# Design review: a nanobody against a helical face of *Dictyostelium* NADH dehydrogenase subunit 7

This site asks a binder to cover the tyrosines and aliphatic side chains of a largely helical surface while accommodating the charged residues among them. The target is NADH dehydrogenase [ubiquinone] 1 beta subcomplex subunit 7 from *Dictyostelium discoideum*, and the binder is a 121-residue nanobody. All structures, and all gains or losses in binding, are computed rather than measured.

Target sequence: MTGHAPESTFNADGSRKMIATQQQCEDKNLPLSFRDYCAHLLIPLNDCRVSTYYAPWKCMDEKHAYEGCQYDEYLYRKIKKSEQDEAERIKREVVIEKENPKDRPYEEIKLS

Starting nanobody: EVQLVESGGGLVQAGGSLRLSCAASGFTFSNGAADWYRQAPGKQRVVVASISTSGRTIYSNSVKGRFTISRDNAKNTVYLQMNSLKPEDTAVYYCAAIMMDFEGFEFFDYWGQGTQVTVSS

The two are predicted to dock like this:
Amino acid sequence: MTGHAPESTFNADGSRKMIATQQQCEDKNLPLSFRDYCAHLLIPLNDCRVSTYYAPWKCMDEKHAYEGCQYDEYLYRKIKKSEQDEAERIKREVVIEKENPKDRPYEEIKLS
Amino acid sequence: EVQLVESGGGLVQAGGSLRLSCAASGFTFSNGAADWYRQAPGKQRVVVASISTSGRTIYSNSVKGRFTISRDNAKNTVYLQMNSLKPEDTAVYYCAAIMMDFEGFEFFDYWGQGTQVTVSS
């Protein structure tokens, strides 16, 4: 039905962009757990489902837009989690080296 | 049953290029998403590139600008073009198929056996 590509859910800096407003979510009685970065696509999907009496073959464009956003969110979170875990591992390795010099690579011996 | 077969790995000199392929059966990449993961010796398996159902791509900072994920729906195959390879890119590379559970909106990752990439200095 929409026929248009949805607005990007990413800000220019790569962070997630919240498009749905609090008022839009409240006006549609959207549960708090569904007020995420894809809420702006869930609202028209729900409106379409109501207007078509929940016919399972209807609202496919709206459904695909919403599902695509959920895929984007899942993939984004996986890569960000992976980057955060690597950063924490590097930070932990630095702390261990400072507190336990005997565990340092032999390369340090050369510097002392 | 979802089955993924990676290929295209091998030994390459630093600065070189490789193209990995991931052919799927029991899953259609046009209906889902795909990742490439890698696991270096002694490290955890990490995601390096993703392609969404819409074709949107996301890369880890370690490979951004050097690796390109792409999809050929006619061949039901996902690719990872790896350029400007470095010794630290040495790892087993795994393709993953990502499927959403329609009823629960939950995601499931399925992955193959992996293909070894070794970058010598």
């Amino acid at each position: 039905m929409t026929g248009h590509a949805p607005e990007s859910t990413f800000n220019a800096d790569g962070s997630r962009k919240m498009i749905a407003t609090q008022q839009q979510c409240e006006d549609k009685n959207l549960p708090l757990s569904f007020r995420d970065y894809c809420a702006h696509l869930l609202i028209p999907l729900n409106d379409c489902r109501v207007s078509t009496y929940y016919a399972p073959w209807k609202c496919m464009d709206e459904k695909h837009a919403y599902e695509g956003c959920q895929y984007d969110e899942y993939l984004y979170r996986k890569i960000k989690k992976s980057e955060q875990d690597e950063a924490e591992r590097i930070k932990r390795e630095v702390v261990i080296e400072k507190e336990n010099p005997k565990d340092r690579p032999y390369e340090e011996i050369k510097l002392s | 049953e979802v089955q993924l077969v990676e290929s295209g790995g091998g030994l390459v000199q630093a600065g070189g290029s490789l193209r990995l392929s991931c052919a799927a059966s029991g899953f259609t990449f046009s209906n889902g998403a795909a990742d490439w993961y890698r696991q270096a010796p002694g490290k955890q398996r990490v995601v390096v590139a993703s392609i969404s159902t819409s074709g949107r791509t996301i890369y880890s900072n370690s490979v951004k600008g050097r690796f390109t994920i792409s999809r050929d729906n006619a061949k039901n195959t996902v690719y990872l073009q790896m350029n400007s390879l470095k010794p630290e890119d040495t790892a087993v590379y795994y393709c993953a198929a990502i499927m959403m559970d329609f009823e629960g909106f939950e995601f499931f990752d399925y992955w193959g056996q992996g293909t070894q990439v070794t970058v010598s200095s």

Numbering is sequential along each chain and follows no antibody scheme. Mutations are always in the binder, and each variant is built on and compared with the template, the best design so far.

## Ile58Tyr and Ile98Arg

The binder receives tyrosine in place of Ile58, which rests on target Leu75, Tyr76 and Ile79 from CDR2, and arginine in place of Ile98, which meets target Tyr71 and Tyr74 from CDR3. What follows is a large predicted impairment of binding.

No reliable pose emerges. Added bulk or charge in these hydrophobic contacts may be responsible.

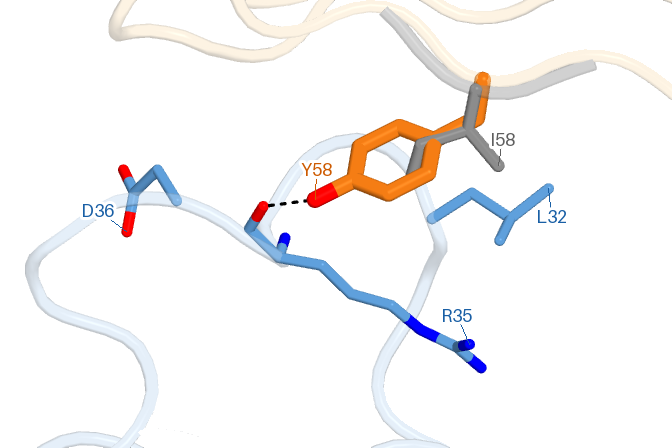
Tyrosine in place of Ile58, with the old binder overlaid on the new pose, the old side chain gray, the new one orange, and target Leu32, Arg35 and Asp36 blue. Each close-up shows one of several predicted models, with close polar atoms joined by dashes; the description keeps to bonds found in a majority of the models.

## Gly32Trp, Thr53Tyr and Ile98Leu

This variant has tryptophan in place of Gly32 (CDR1), tyrosine in place of Thr53 (CDR2) and leucine in place of Ile98. All three originals touch target Tyr71, the glycine only faintly. The combination is a major setback for predicted binding.

The complex cannot be modelled with confidence, perhaps because two new aromatic side chains crowd Tyr71.

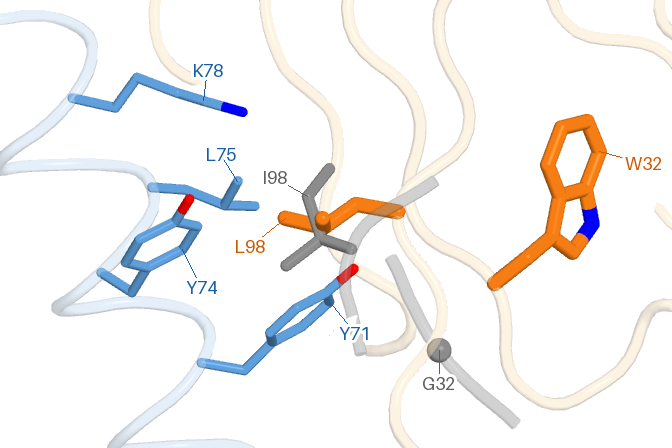
Leucine in place of Ile98 and tryptophan in place of Gly32, with target Tyr71, Tyr74, Leu75 and Lys78.

## Ile58Leu, Met99Phe and Phe102Glu

Leucine in place of Ile58, on target Leu75, Tyr76 and Ile79, accompanies two CDR3 mutations: phenylalanine in place of Met99, which grazes target Tyr71, and glutamate in place of Phe102, which leans on target Lys63. Predicted affinity rises slightly, and this variant becomes the template.

Leu58 keeps target Leu75 and Tyr76 and trades Ile79 for Phe10. Glu102 forms a salt bridge with Lys63, Phe99 stays peripheral, and binder Val47 gains a backbone hydrogen bond to target Ser82. The repacking or the charge pair could help, but neither is isolated.

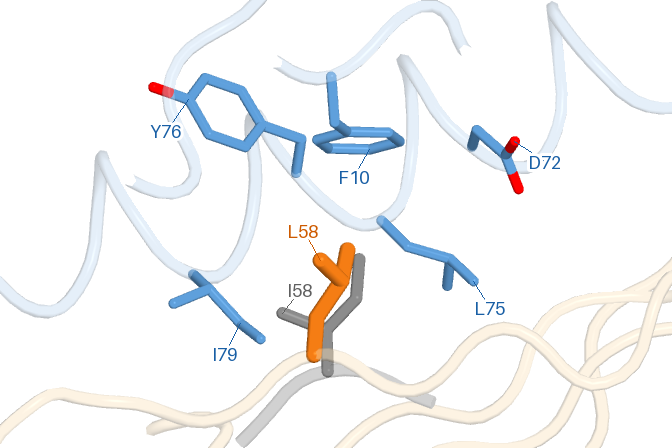
Leucine in place of Ile58, with target Phe10, Leu75, Tyr76 and Ile79.

## Asn31Lys, Gly32Val and Glu102Ser

Lysine in place of Asn31 and valine in place of Gly32 alter CDR1 residues that skim target Tyr71, while serine in place of Glu102 alters the partner of target Lys63. Introducing them leaves predicted affinity about unchanged, and the template stays.

The Lys63 salt bridge goes, as does binder Ser52's hydrogen bond to target Asp72. New contacts may compensate: binder Lys31 and Ile98 make backbone hydrogen bonds to Tyr71, and framework Lys43 pairs with target Glu93 and Glu108.

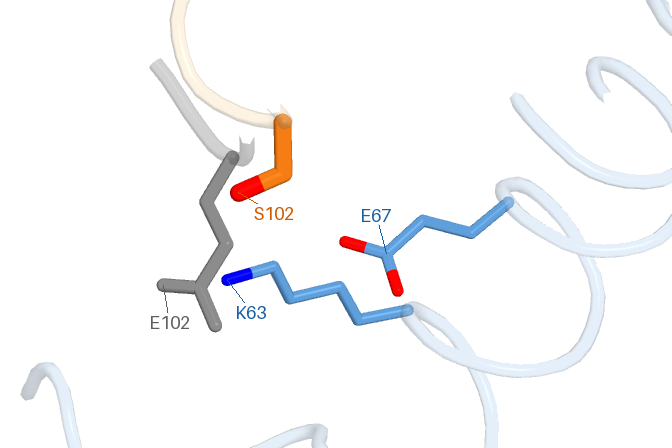
Serine in place of Glu102, with target Lys63 and Glu67.

## Leu58Met, Met100Arg and Phe105Ile

Methionine goes in place of Leu58, on the target's Phe10 patch; arginine in place of Met100, on target Glu67 and Tyr71; and isoleucine in place of Phe105, on target Tyr66. The variant is expected to roughly equal the template and is not kept.

Met58 retains leucine's partners. Arg100 holds Tyr71 and forms a salt bridge with Glu67, possibly offsetting Ile105's loss of steady contact.

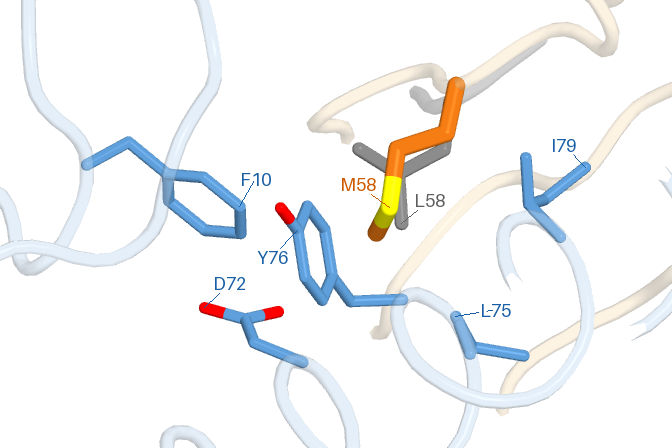
Methionine in place of Leu58, with target Phe10, Leu75 and Tyr76.

## Asn31Lys

Lysine now stands alone in place of Asn31, at the fringe of target Tyr71. In the model, this looks like neither a better nor a worse binder, so the template stays.

Lysine also just brushes Tyr71, suggesting that this side chain contributes little.

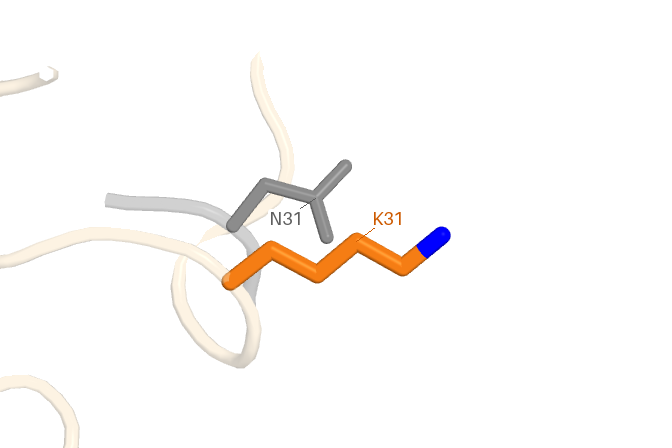
Lysine in place of Asn31, with no target residue near enough to draw.

## Ile98Leu and Phe99Leu

The binder takes leucine in place of both Ile98, which in this template contacts target Tyr74, and Phe99, which grazes target Tyr71. The predicted result is impaired binding.

Leu98 reaches target Tyr71, Tyr74 and Leu75, yet binder Val47 loses its bond to target Ser82 and binder Phe105 leaves target Tyr66. Extra local packing may come at the cost of the wider fit.

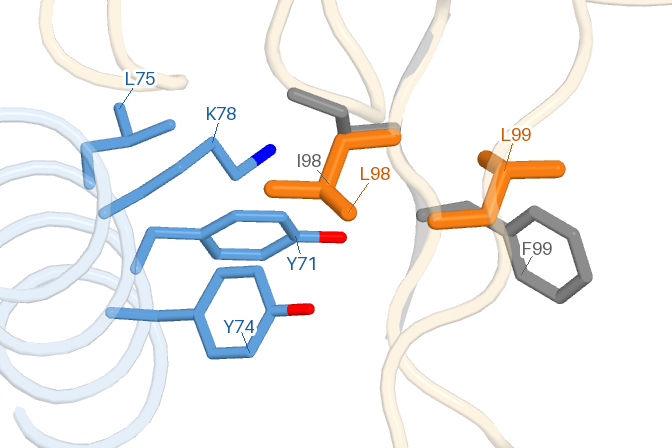
Leucine in place of Ile98 and of Phe99, with target Tyr71, Tyr74, Leu75 and Lys78.

## Arg56Ile, Met100Arg and Phe105Val

Isoleucine goes in place of Arg56, which lies against target Phe10 and pairs with Asp72. With it come arginine in place of Met100, on target Glu67 and Tyr71, and valine in place of Phe105, on target Tyr66. Together they are a severe setback for predicted binding.

The pose is uncertain. Arg100 is tolerated in an earlier combination, so suspicion falls on Ile56 or Val105.

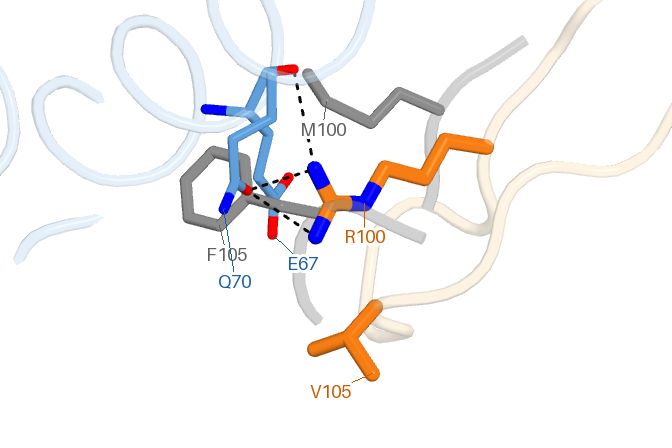
Arginine in place of Met100 and valine in place of Phe105, with target Glu67 and Gln70 and the old binder overlaid on the new pose.

## Gly32Val

Valine goes in place of Gly32, which scarcely meets target Tyr71. With this mutation alone, predicted affinity falls.

Val32 remains marginal. Binder Ile98 gains contact with Tyr71, while Ser52, Thr53 and Phe105 lose target Asp72, Tyr71 and Tyr66, respectively. Valine may displace neighbouring loops, although its tolerance alongside Lys31 and Ser102 suggests that the cost depends on context.

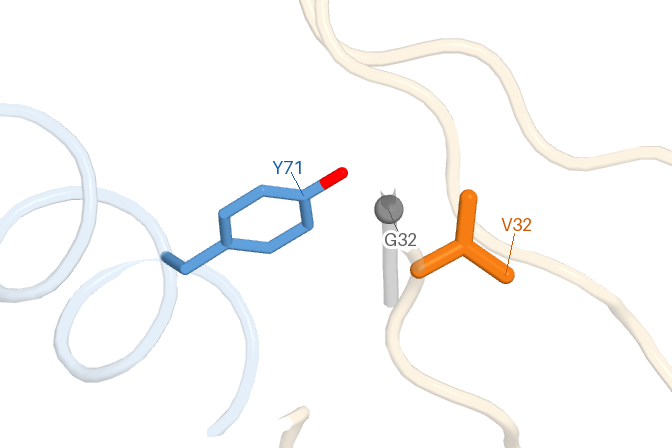
Valine in place of Gly32, with target Tyr71.

## Leu58Tyr, Phe107His and Asp109Met

This variant has tyrosine in place of Leu58, on target Phe10, Leu75 and Tyr76; histidine in place of Phe107, on target Gln70, Tyr71 and Tyr74; and methionine in place of Asp109, which hydrogen-bonds to target Tyr74 and pairs with Lys78. Introducing them sharply decreases predicted affinity.

No dependable complex results. Crowding at 58, a more polar ring at 107 and the missing charge at 109 are all plausible causes.

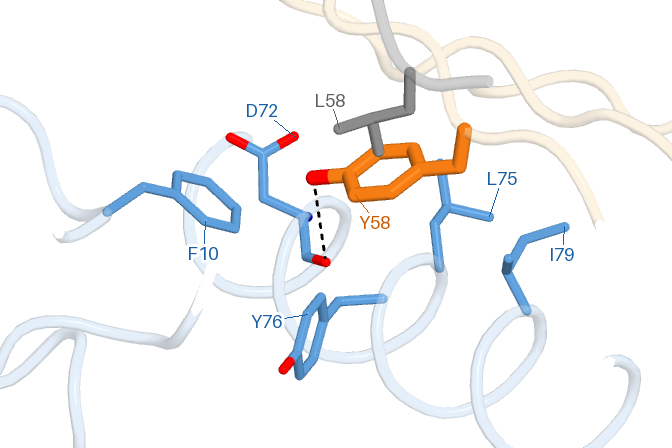
Tyrosine in place of Leu58, with target Phe10, Leu75, Tyr76 and Ile79.

## Ile98Val

Given valine in place of Ile98, which contacts target Tyr74, the variant is expected to bind slightly better than the template, and replaces it.

Val98 still rests on Tyr74, so contacts do not explain the gain. Keeping isoleucine's beta branch with one carbon fewer may ease a tight fit.

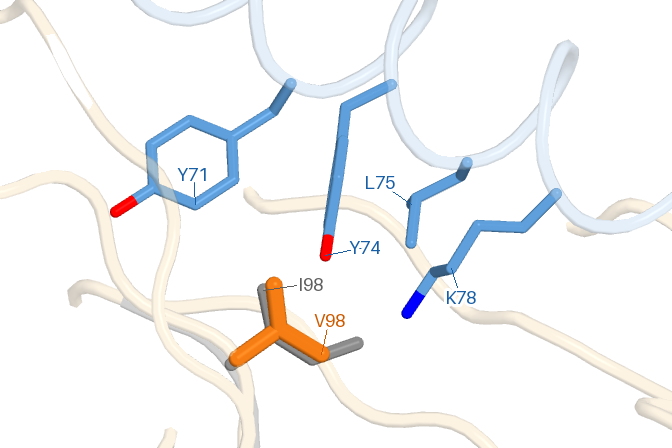
Valine in place of Ile98, with target Tyr71, Tyr74, Leu75 and Lys78.

## Val98Met, Phe107Ile and Asp109Leu

Methionine goes in place of Val98, isoleucine in place of Phe107 and leucine in place of Asp109. All three originals meet target Tyr74, and the aspartate also pairs with target Lys78. In the model, this looks like a far worse binder.

Its placement is unreliable, possibly because the packing and polar bonds around Tyr74 change at once.

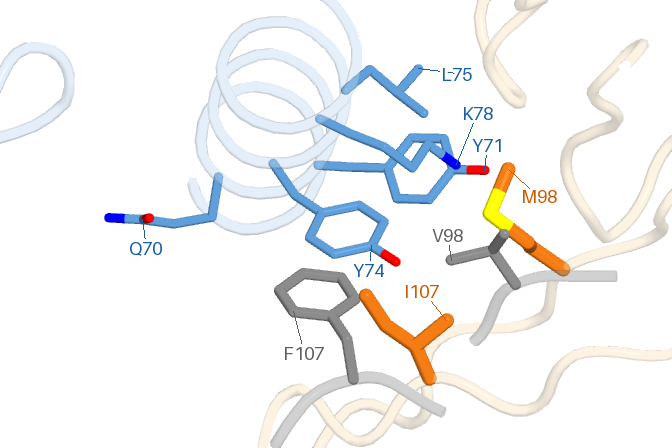
Methionine in place of Val98 and isoleucine in place of Phe107, with target Gln70, Tyr71, Tyr74 and Lys78.

## Ser50Tyr

The binder is changed by tyrosine in place of Ser50, which sits against target Leu75. A large predicted impairment follows.

This mutation alone leaves no trustworthy pose. The space over Leu75 is probably too shallow for a ring.

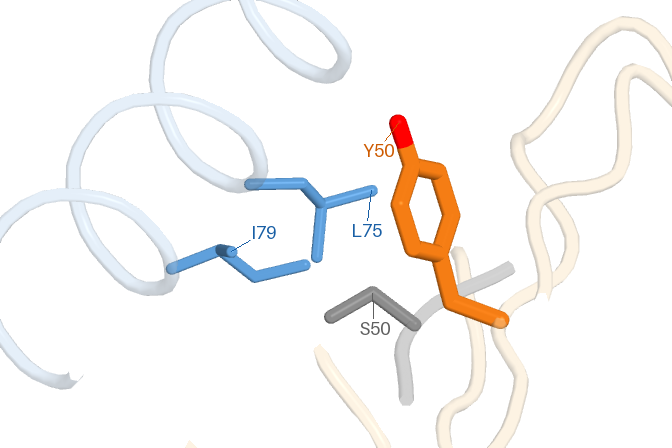
Tyrosine in place of Ser50, with target Leu75 and Ile79.

## Thr53Ile

Isoleucine in place of Thr53, which touches target Tyr71, is a neutral change for predicted binding and is not kept.

Ile53 holds the same contact, suggesting that threonine's hydroxyl is dispensable. Framework Glu88 picks up target Leu111 and Ser112 without evident benefit.

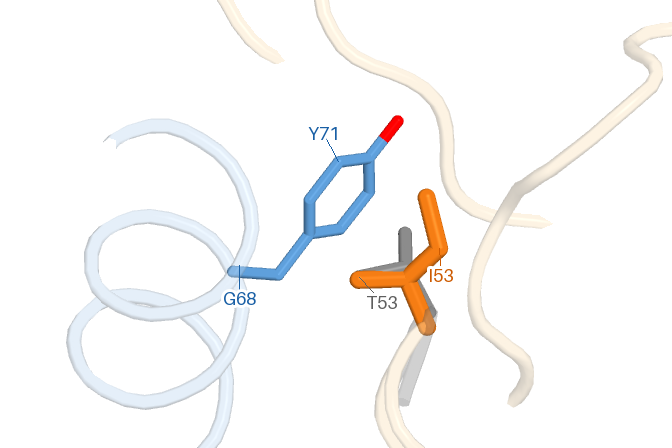
Isoleucine in place of Thr53, with target Gly68 and Tyr71.

## Ala33Phe and Asp109Tyr

Phenylalanine goes in place of Ala33, on target Tyr71 and Leu75, and tyrosine in place of Asp109, the partner of target Tyr74 and Lys78. Predicted affinity falls steeply.

The binding geometry is uncertain. Overfilling position 33, losing the salt bridge, or both could account for this.

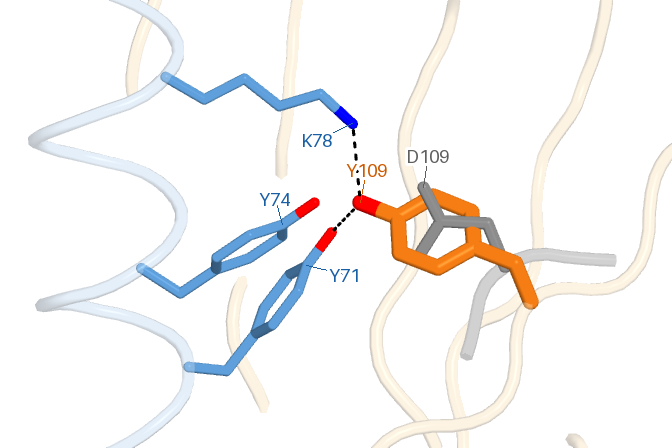
Tyrosine in place of Asp109, with target Tyr71, Tyr74 and Lys78 and the old binder overlaid on the new pose.

## Ser30Lys, Gly32Ala and Phe108Tyr

This variant has lysine in place of Ser30, alanine in place of Gly32 and tyrosine in place of Phe108. The glycine skims target Tyr71, and the others make no lasting target contact. Introducing the three greatly decreases predicted affinity.

No reliable pose remains, which such sparse contacts do not explain. Altered loop shape is one possibility.

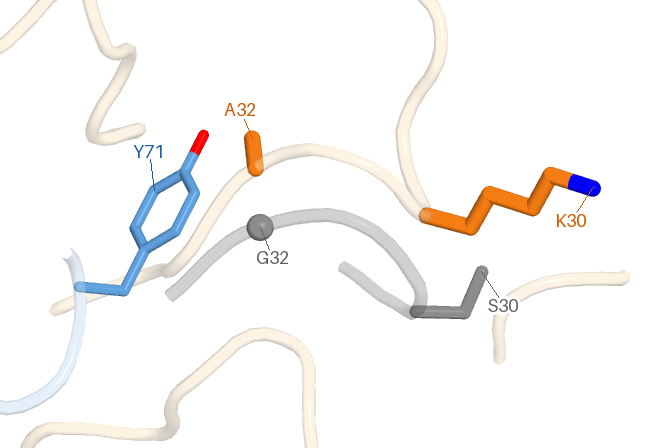
Alanine in place of Gly32 and lysine in place of Ser30, with target Tyr71.

## Arg56Val, Phe107Val and Asp109Ile

Valine goes in place of Arg56, which now contacts target Ser8, Phe10 and Asp72, and of Phe107, on target Gln70, Tyr71 and Tyr74. Isoleucine goes in place of Asp109, on target Tyr74 and Lys78. The variant is expected to fall far short of the template.

It cannot be placed confidently. Three short, branched side chains may be poor substitutes for an aromatic contact and two salt bridges, though no single cause is isolated.

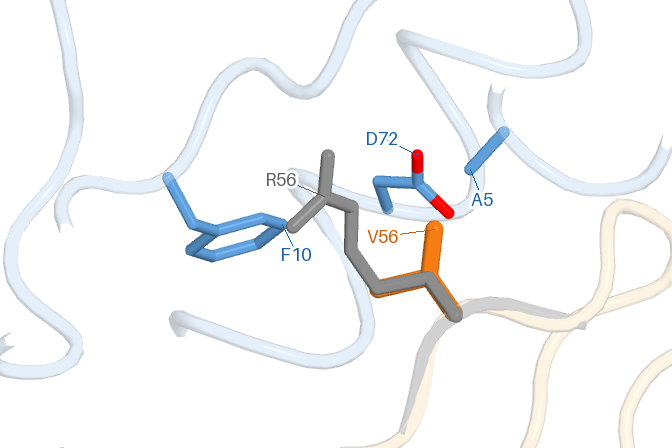
Valine in place of Arg56, with target Ala5, Phe10 and Asp72 and the old binder overlaid on the new pose.

## Ser52Gly and Arg56Leu

Glycine goes in place of Ser52, which hydrogen-bonds to target Asp72, and leucine in place of Arg56, which pairs with that aspartate and touches target Ser8 and Phe10. In the model, this looks like a better binder, and it becomes the template.

Leu56 lies against Phe10 and Asp72, Gly52 only grazes target Asp72 and Leu75, and binder Val98 gains target Tyr71. The polar bonds to Asp72 and Ser8 go, as does binder Val47's bond to target Ser82. Nonpolar packing may be worth more here than bonds that compete with water, but neither mutation is tested alone.

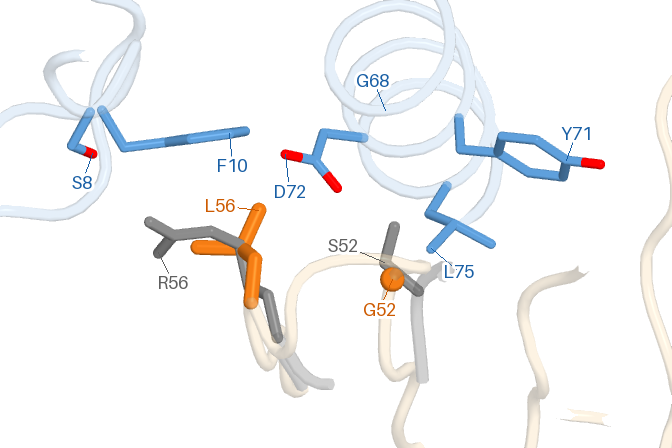
Leucine in place of Arg56 and glycine in place of Ser52, with target Ser8, Phe10, Asp72 and Leu75.

## Ala33Tyr

The binder takes tyrosine in place of Ala33, which nestles against target Tyr71 and Leu75. Predicted binding is severely impaired.

No credible pose emerges. Like the variant containing Phe33, this suggests that there is no room for a ring.

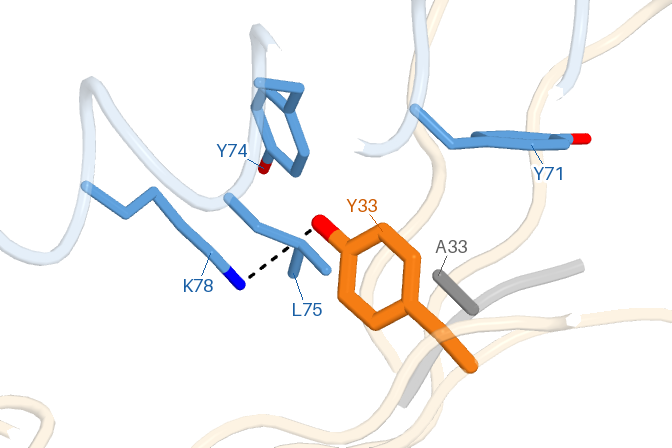
Tyrosine in place of Ala33, with target Tyr71, Tyr74, Leu75 and Lys78.

## The resulting design

The best design carries Ser52Gly, Arg56Leu, Ile58Leu, Ile98Val, Met99Phe and Phe102Glu. It is predicted to bind far better than the starting nanobody, with moderate confidence in the modelled interface.

Final nanobody: EVQLVESGGGLVQAGGSLRLSCAASGFTFSNGAADWYRQAPGKQRVVVASIGTSGLTLYSNSVKGRFTISRDNAKNTVYLQMNSLKPEDTAVYYCAAVFMDEEGFEFFDYWGQGTQVTVSS

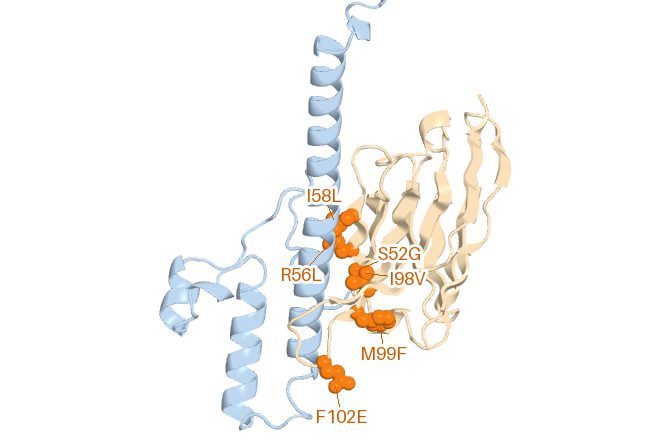
The whole final complex, with the target pale blue, the binder pale orange and the side chains that differ from the start as orange spheres.

## What this target wants from a binder

The predictions favor compact, mostly nonpolar coverage of target Tyr71, Tyr74 and Leu75, supplied by binder Ala33, Ser50, Thr53, Val98, Met100 and Phe107. They favor small residues at 33 and 50 and, slightly, valine over isoleucine at 98. Beside target Phe10, they favor leucines at binder positions 56 and 58, with glycine at 52, although these gains come from combined mutations.

Target Lys78 is the modelled polar anchor, held by binder Asp35, Tyr37 and Asp109. Salt bridges to target Asp72 and Lys63 appear optional, as neither features in the final interface. Binder position 31 accepts lysine, and 53 accepts isoleucine.

The predictions disfavor aromatic rings at 33 and 50 and suggest caution in enlarging Gly32. Every variant with tyrosine at 58, with leucine, methionine or arginine at 98, or without Phe107 or Asp109 is predicted to bind worse, though each also carries other mutations. On that evidence, they favor keeping an aliphatic residue at 58, a beta-branched one at 98, phenylalanine at 107 and an acid at 109.